The binder, an antibody Fv, covers a surface of β-strands and adjoining loops on a DUF1918 domain-containing protein.

Target sequence: MEAVELKQTIQLAVGDTLVSATGSVYEITKLARVGRGIRVHYVTEAGHAGRFTAAPDAVTRVRRSGSLQAA

Starting design: VH: EVTLKESGPALVKPTQTLTLTCTFSGFSLSTSVISMGWIRQPPGKALEWLANIWSGDSKNYNPSLKNRLTISKDTSKNQVVLTMTNMDPVDTATYYCARKRISNFLVWGQGTMVTVSS VL: DIQMTQSPSSLSASVGDRVTITCLASEDIDDILAWYQQKPGKAPKLLIYAASYLQSGVPSRFSGSGSGTDYTLTISSLQPEDFATYYCQQARSLPITFGGGTKVEIK

Folding the sequences together gives this model.
């Protein structure tokens, strides 16, 4: 089971990995303020790049940051 | 502490199949967000991505290697295995395994040199 | 496939110099670019991800910049431990591809 934590969209950072309920993963590559929302850009393992816009207080599932440490 | 170590033969003859094992510690492949990849580097040349595997068993392969590659995992042994068929002297390289994020390779093994020669 | 062209292929510099290494992608990679340092006989080490973000534990003298197809790694004041080969790498699309490398040597 993947160690995840809940973050609001406003708390996300580039390099964070979002984890869907089904276990699909999306690495954040850019974040931008767009009106009252936050545009989140991402890339997948399949080489698909995409984006979505969410409210700053919308809750997301994020892989716990300590799980991918360099030596 | 995350560690990775490649193991396999140092010398392979042309046409033989290479099998490399990456043994790791400090994390589990039981989650779908963990990815492991293989990269090679011919002496004095650039790095070339080979394949990656997710803990959920999704796989990606470098298409330039035309079905010569198979990647698999054994979660009970903390191992990822790469098989490369029909080896040729141009495949002589150091082979690395690495734990990856989606866009980059975060933790690398020390590498293992494989020479393909008659 | 996205090709990554690094320049220069090699350079000589003195301790304290500002060093700039360029990576050109054959198409827009939307900042999905990493930089690595590799010392002889060692595995590569991640320095920069997402074009400009410094990996944890990497000295602040390293920085990345650029957008679109043109990207740059800068070492603001070269240290003795920075003599190595540097590679860029894109992951905007598969296959993942690396630049040809830039060898930084002591002058």
């Amino acid at each position: 089971m993947e160690a995840v934590e809940l973050k609001q969209t406003i708390q996300l950072a580039v390099g964070d990995t979002l984890v869907s309920a089904t276990g699909s993963v999306y690495e954040i590559t850019k974040l931008a303020r767009v009106g009252r929302g936050i545009r989140v850009h991402y890339v997948t393992e399949a080489g698909h790049a995409g984006r979505f816009t969410a409210a700053p207080d919308a809750v997301t599932r994020v892989r716990r940051s300590g799980s991918l440490q360099a030596a | 502490e995350v560690t990775l170590k490649e193991s396999g033969p140092a010398l392979v003859k042309p046409t033989q199949t290479l099998t490399l094992t990456c043994t790791f510690s400090g994390f589990s492949l039981s989650t779908s967000v963990i990815s492991m990849g293989w990269i090679r580097q011919p002496p004095g040349k650039a790095l070339e991505w080979l394949a990656n595997i997710w803990s959920g068993d999704s796989k990606n392969y470098n298409p330039s290697l035309k079905n010569r590659l198979t990647i698999s995992k054994d979660t009970s042994k903390n191992q990822v295995v790469l098989t490369m068929t029909n080896m040729d002297p141009v495949d002589t390289a150091t082979y690395y395994c690495a734990r990856k994020r989606i866009s980059n390779f975060l933790v690398w093994g020390q590498g293992t040199m494989v020479t393909v020669s008659s | 496939d996205i090709q990554m062209t690094q320049s220069p292929s090699s350079l000589s510099a003195s301790v304290g110099d500002r060093v700039t290494i360029t990576c050109l992608a054959s198409e827009d990679i939307d900042d999905i670019l990493a930089w690595y340092q590799q010392k002889p006989g060692k595995a590569p080490k991640l320095l920069i991800y997402a074009a400009s973000y410094l990996q944890s534990g990497v000295p602040s003298r390293f920085s990345g910049s650029g957008s679109g197809t043109d990207y740059t790694l800068t070492i603001s004041s070269l240290q003795p431990e920075d003599f190595a080969t540097y590679y860029c790498q894109q992951a905007r699309s598969l296959p993942i591809t690396f630049g040809g490398g830039t060898k930084v040597e002591i002058k």

Every structure here, and every gain, loss or tie in binding, is computed rather than measured. Binder residues carry the prefix VH or VL, and unprefixed residues are the target's. Numbering runs sequentially along each chain, not by an antibody scheme. Each candidate is built on and compared with the best design so far, called the reference.

## Candidate 1

Imagine a binder differing from the starting design only by VH F105→I. How would its affinity compare?

Predicted affinity is higher, and this becomes the reference. Neither side chain at this CDR-H3 position steadily touches the target. VH I102 loses contact with Y26 and VH L106 with Q69, so the contacts leave the gain unexplained.

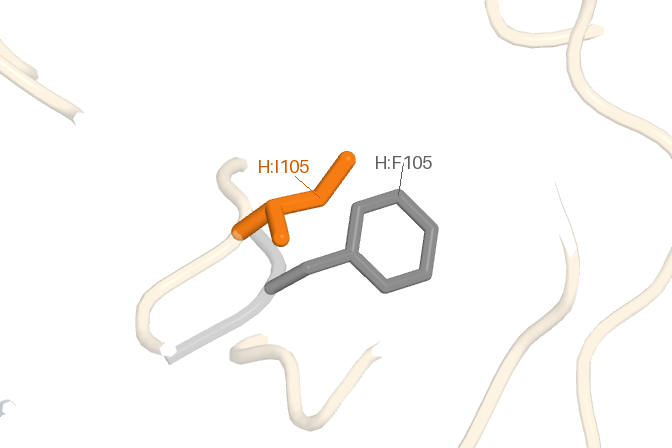
VH F105→I, with the old side chain gray and the new orange; target residues, blue in close-ups, are too distant to appear. Only one of the repeated predictions is pictured each time, with dashes for its possible hydrogen bonds; the text follows the consensus of the predictions, so the two can differ.

## Candidate 2

Does VH I34→M deserve priority when choosing binders to make?

Not particularly: predicted binding is about the same, and the reference stays. In CDR-H1, isoleucine only grazes L68, and methionine finds no lasting partner. VH V33 gains contact with T17 while VH I102 loses V25, perhaps an even trade.

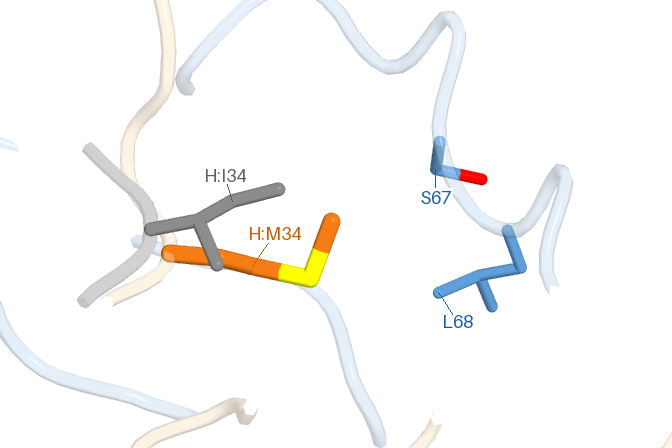
VH I34→M beside target S67 and L68.

## Candidate 3

Is VH W54→Q with VL I32→S bad news for binding?

Yes, modelled binding suffers, and both are dropped. The CDR-H2 tryptophan lies against E45 and hydrogen-bonds to it; glutamine keeps only the packing. In CDR-L1, isoleucine rests on T29 and V43, which the small, polar serine scarcely reaches. Either loss could be responsible.

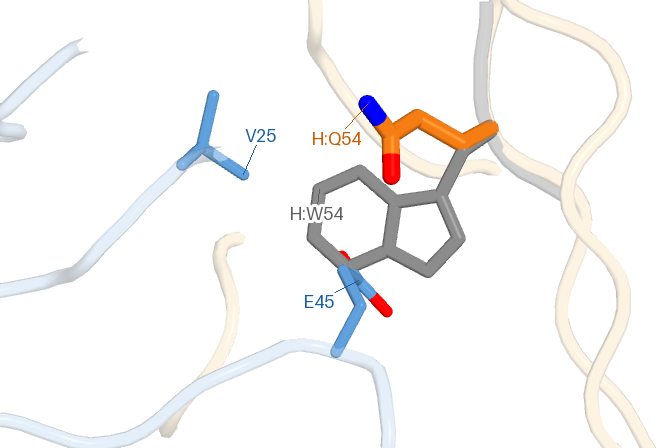
VH W54→Q with target V25 and E45.

## Candidate 4

Does VH S32→L with VL D30→N raise, lower or preserve binding?

It lowers predicted binding sharply, so the reference stands. The CDR-L1 aspartate forms a salt bridge with K30, whereas neutral asparagine merely brushes H41. In CDR-H1, leucine grazes R64 where serine had no steady contact, and VH I102 regains Y26. The lost charge pair is a plausible cause, though leucine may contribute.

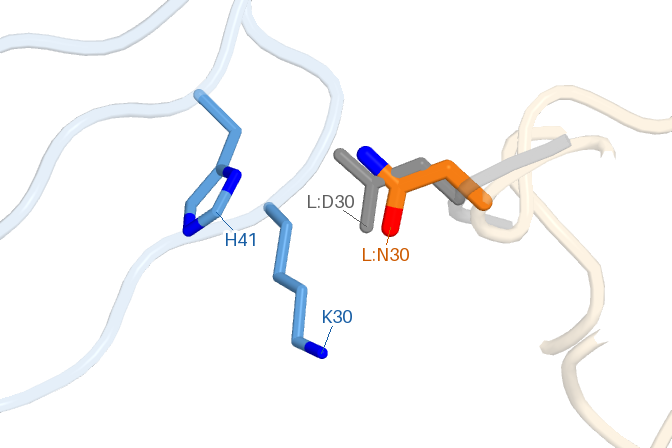
VL D30→N with target K30 and H41.

## Candidate 5

With VL D31→I and VL L94→S, does the binder become less sticky?

Yes, much less in the prediction, and neither is kept. In CDR-L1, aspartate's packing and salt bridge with K30 give way to isoleucine's faint touch on T29. In CDR-L3, serine loses leucine's hold on A46 and G47. The VL D30 bridge to K30 also disappears, and VH V33 leaves V25, although VH I102 regains Y26. Depriving K30 of both acidic partners probably hurts, but neither replacement is tested alone.

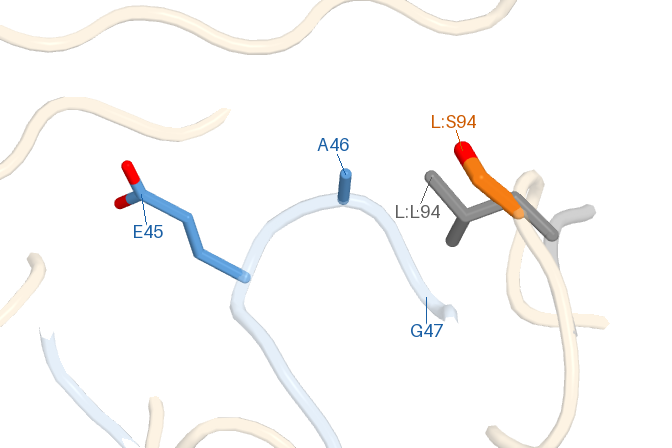
VL L94→S with target E45, A46 and G47.

## Candidate 6

Suppose the only change is VL I32→E. How would affinity compare?

Predicted affinity is far lower, and the reference stays. The CDR-L1 isoleucine covers T29 and V43; with glutamate, the binder cannot be placed reliably, so its contacts are unknown. A charge probably suits this largely nonpolar patch poorly.

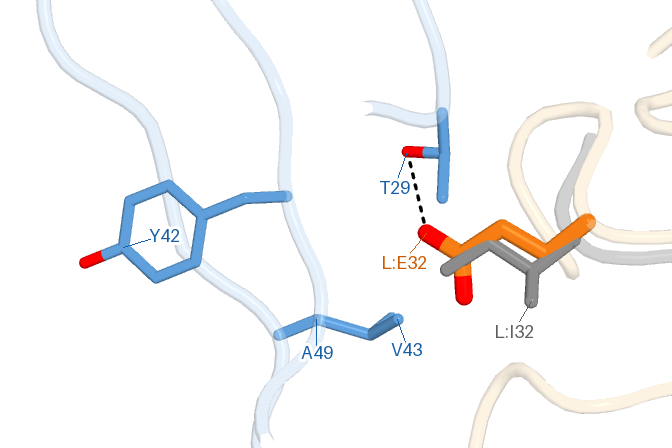
VL I32→E with target T29, Y42, V43 and A49.

## Candidate 7

Should VH S32→G move up the list of binders to make?

There is no particular reason: expected binding is roughly unchanged, and serine stays. Neither residue holds a target contact, suggesting that this CDR-H1 hydroxyl contributes little.

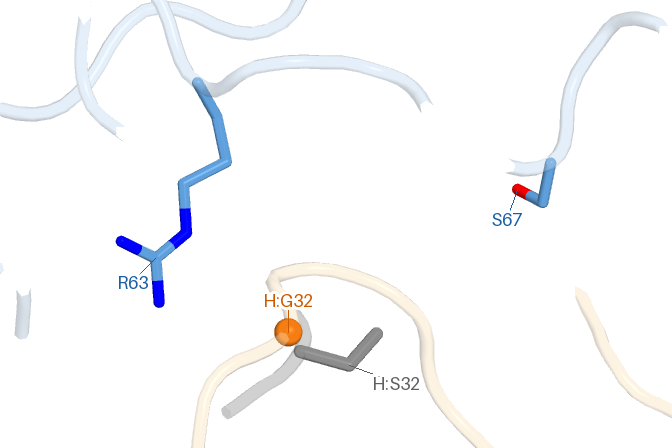
VH S32→G near target R63 and S67.

## Candidate 8

Do VH N104→F and VL Y49→K spell trouble for binding?

Yes, computed binding falls, and the pair is set aside. Asparagine and phenylalanine alike only skim E27 from CDR-H3. The framework tyrosine sits against V14, a contact lysine fails to keep. Elsewhere, VH R101 gains a hydrogen bond to T17 and VH I102 loses V25. Removing an aromatic ring from nonpolar V14 may explain the decline, though the replacements' effects cannot be separated.

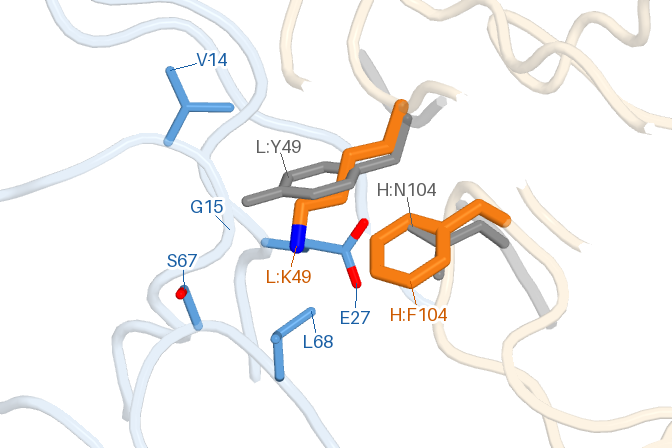
VL Y49→K and VH N104→F with target V14, G15 and E27.

## Candidate 9

Is binding raised, lowered or preserved by VH G56→S with VH R101→K?

It is predicted to rise, and both enter the reference. In CDR-H3, arginine lies against G15 and E27; lysine keeps the E27 contact and donates a hydrogen bond to the G15 backbone. In CDR-H2, serine lightly touches E45 where glycine had no steady partner. The hydrogen bond may help, but neither replacement can take sole credit.

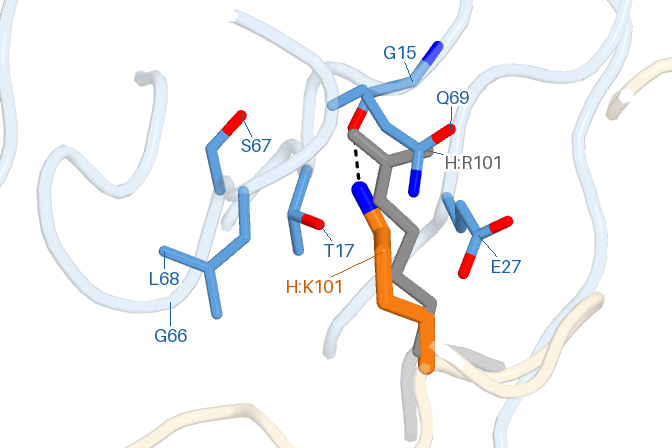
VH R101→K with target residues including G15, T17 and E27.

## Candidate 10

Does VH L106→W make the binder less sticky?

Yes, it is modelled as less sticky, so leucine stays. This CDR-H3 leucine hardly reaches Q69, while tryptophan settles against L68. That added hydrophobic contact does not explain the decline; the bulky ring may be awkward for the loop.

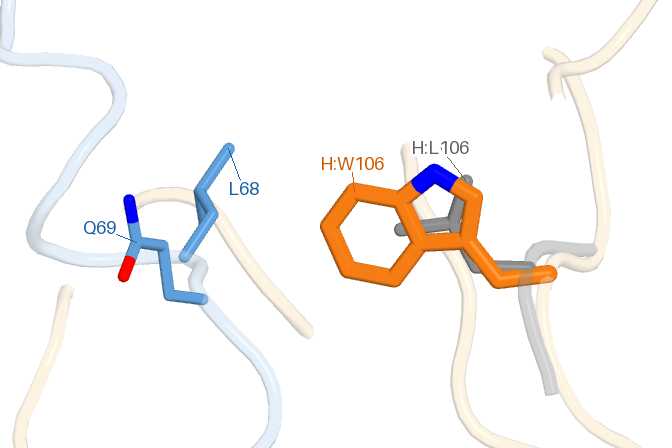
VH L106→W with target L68 and Q69.

## Candidate 11

Picture the reference with VH K101→T and VL R92→F. How would its affinity compare?

Predicted affinity is comparable, and neither is adopted. Threonine exchanges lysine's G15 hydrogen bond and E27 packing for a hydrogen bond to E27. In CDR-L3, phenylalanine rests on A49, as arginine does. Neither positive charge appears essential, although opposing effects could cancel.

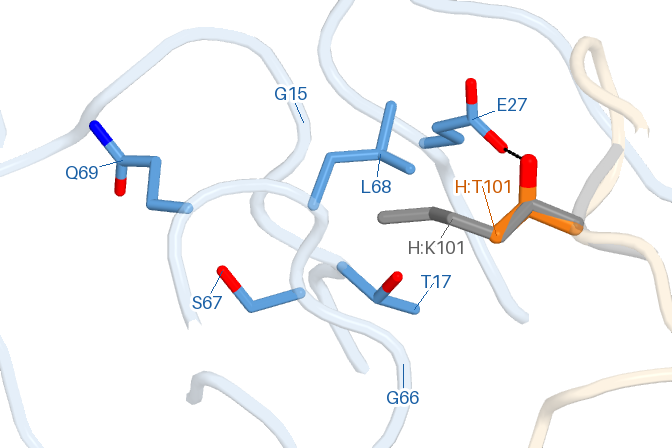
VH K101→T with target residues including G15, T17 and E27.

## Candidate 12

Is VH K100→V worth prioritizing?

Yes, predicted binding rises, and this becomes the reference. Neither residue at this CDR-H3 position steadily contacts the target, but the binder shifts: VH N60 gains a hydrogen bond to the E45 backbone, and VL L94 gains packing against A46. The β-branched valine may act indirectly by reshaping the loop.

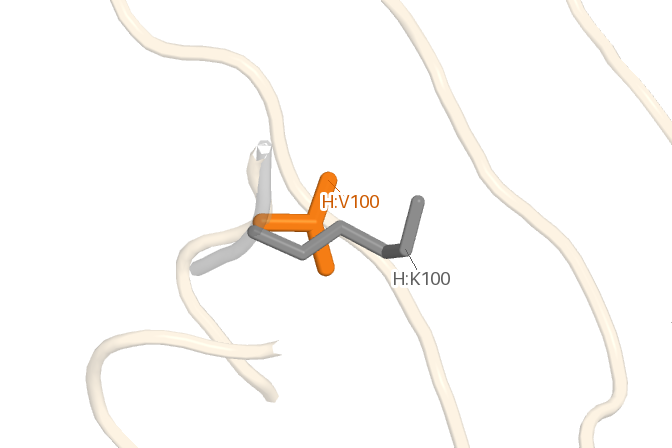
VH K100→V, with no target residue near enough to draw.

## Candidate 13

Is VH I102→N bad news for binding?

Yes, predicted binding suffers badly, and isoleucine stays. From CDR-H3, it nestles against E27, V43, T44 and E45 while making a backbone hydrogen bond to E27. Asparagine yields no dependable bound arrangement. Although similar in size, its polar amide probably cannot replace that hydrophobic packing.

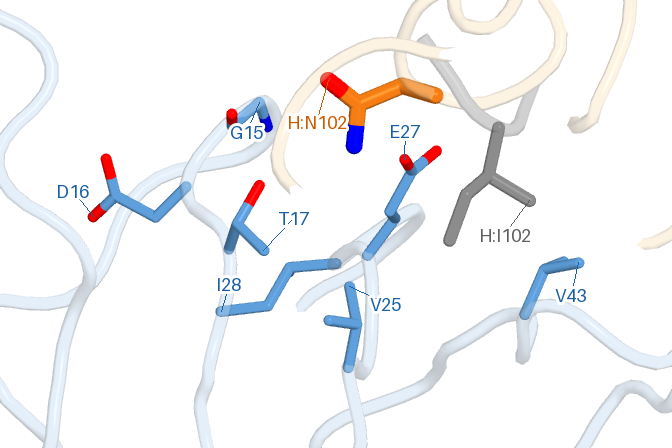
VH I102→N with target residues including V25, E27 and V43.

## Candidate 14

Does VL A91→L raise, lower or preserve binding?

It greatly lowers modelled binding and is discarded. The CDR-L3 alanine just reaches V43, and with leucine the binder's placement is uncertain. So slight a contact cannot explain the loss; there may be no room for a larger side chain.

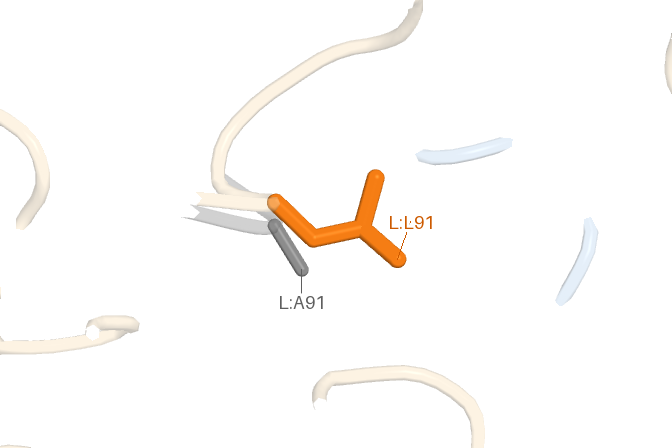
VL A91→L, with no target residue close enough to show.

## Candidate 15

With VH S28→F, does the binder lose stickiness?

No, it is predicted to be about equally sticky, and the reference stays. The CDR-H1 serine has no stable contact, while phenylalanine leans on A70. Packing so near the end of the target chain may be worth little.

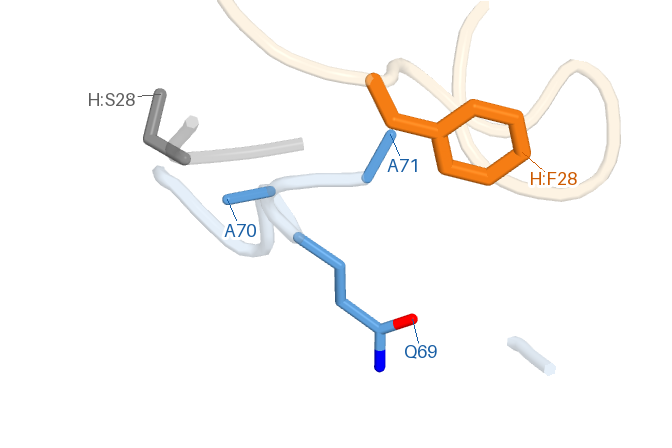
VH S28→F with target Q69, A70 and A71, the old binder overlaid on the new pose.

## The resulting design

Candidate 12 is the best overall, with predicted binding far better than at the start. It carries VH G56→S, VH K100→V, VH R101→K and VH F105→I.

Final sequence: VH: EVTLKESGPALVKPTQTLTLTCTFSGFSLSTSVISMGWIRQPPGKALEWLANIWSSDSKNYNPSLKNRLTISKDTSKNQVVLTMTNMDPVDTATYYCARVKISNILVWGQGTMVTVSS VL: DIQMTQSPSSLSASVGDRVTITCLASEDIDDILAWYQQKPGKAPKLLIYAASYLQSGVPSRFSGSGSGTDYTLTISSLQPEDFATYYCQQARSLPITFGGGTKVEIK

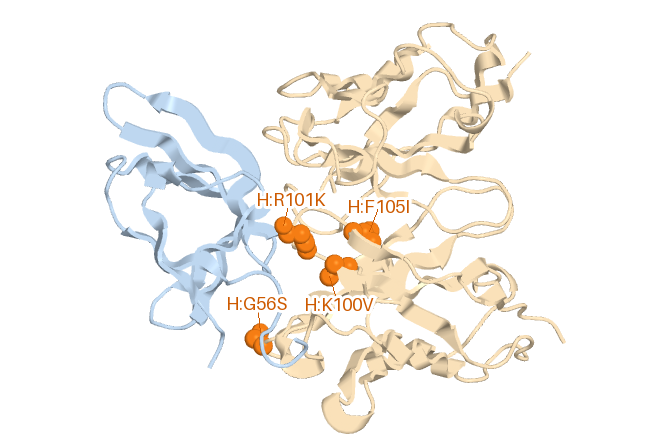
The final complex, with the target pale blue, the binder pale orange and side chains that differ from the start as orange spheres.

## What the target wants

The predictions favor hydrophobic VH I102 against E27 and V43 through E45, flanked by hydrogen bonds from VH S103 to E27 and VH K101 to G15, though threonine appears tolerable at VH 101. They also favor valine at VH 100 and isoleucine at VH 105, neither a direct contact.

Around this center, they favor nonpolar VL I32 on T29. Paired replacements suggest, less firmly, keeping acidic VL D30 and VL D31 beside K30, aromatic VH W54 on E45 and VL Y49 on V14, and aliphatic VL L94 on A46 and G47.

The changes to avoid, by these predictions, are polar or charged substitutes for those packing residues, loss of the acids facing K30, and extra bulk at VL A91 or VH L106.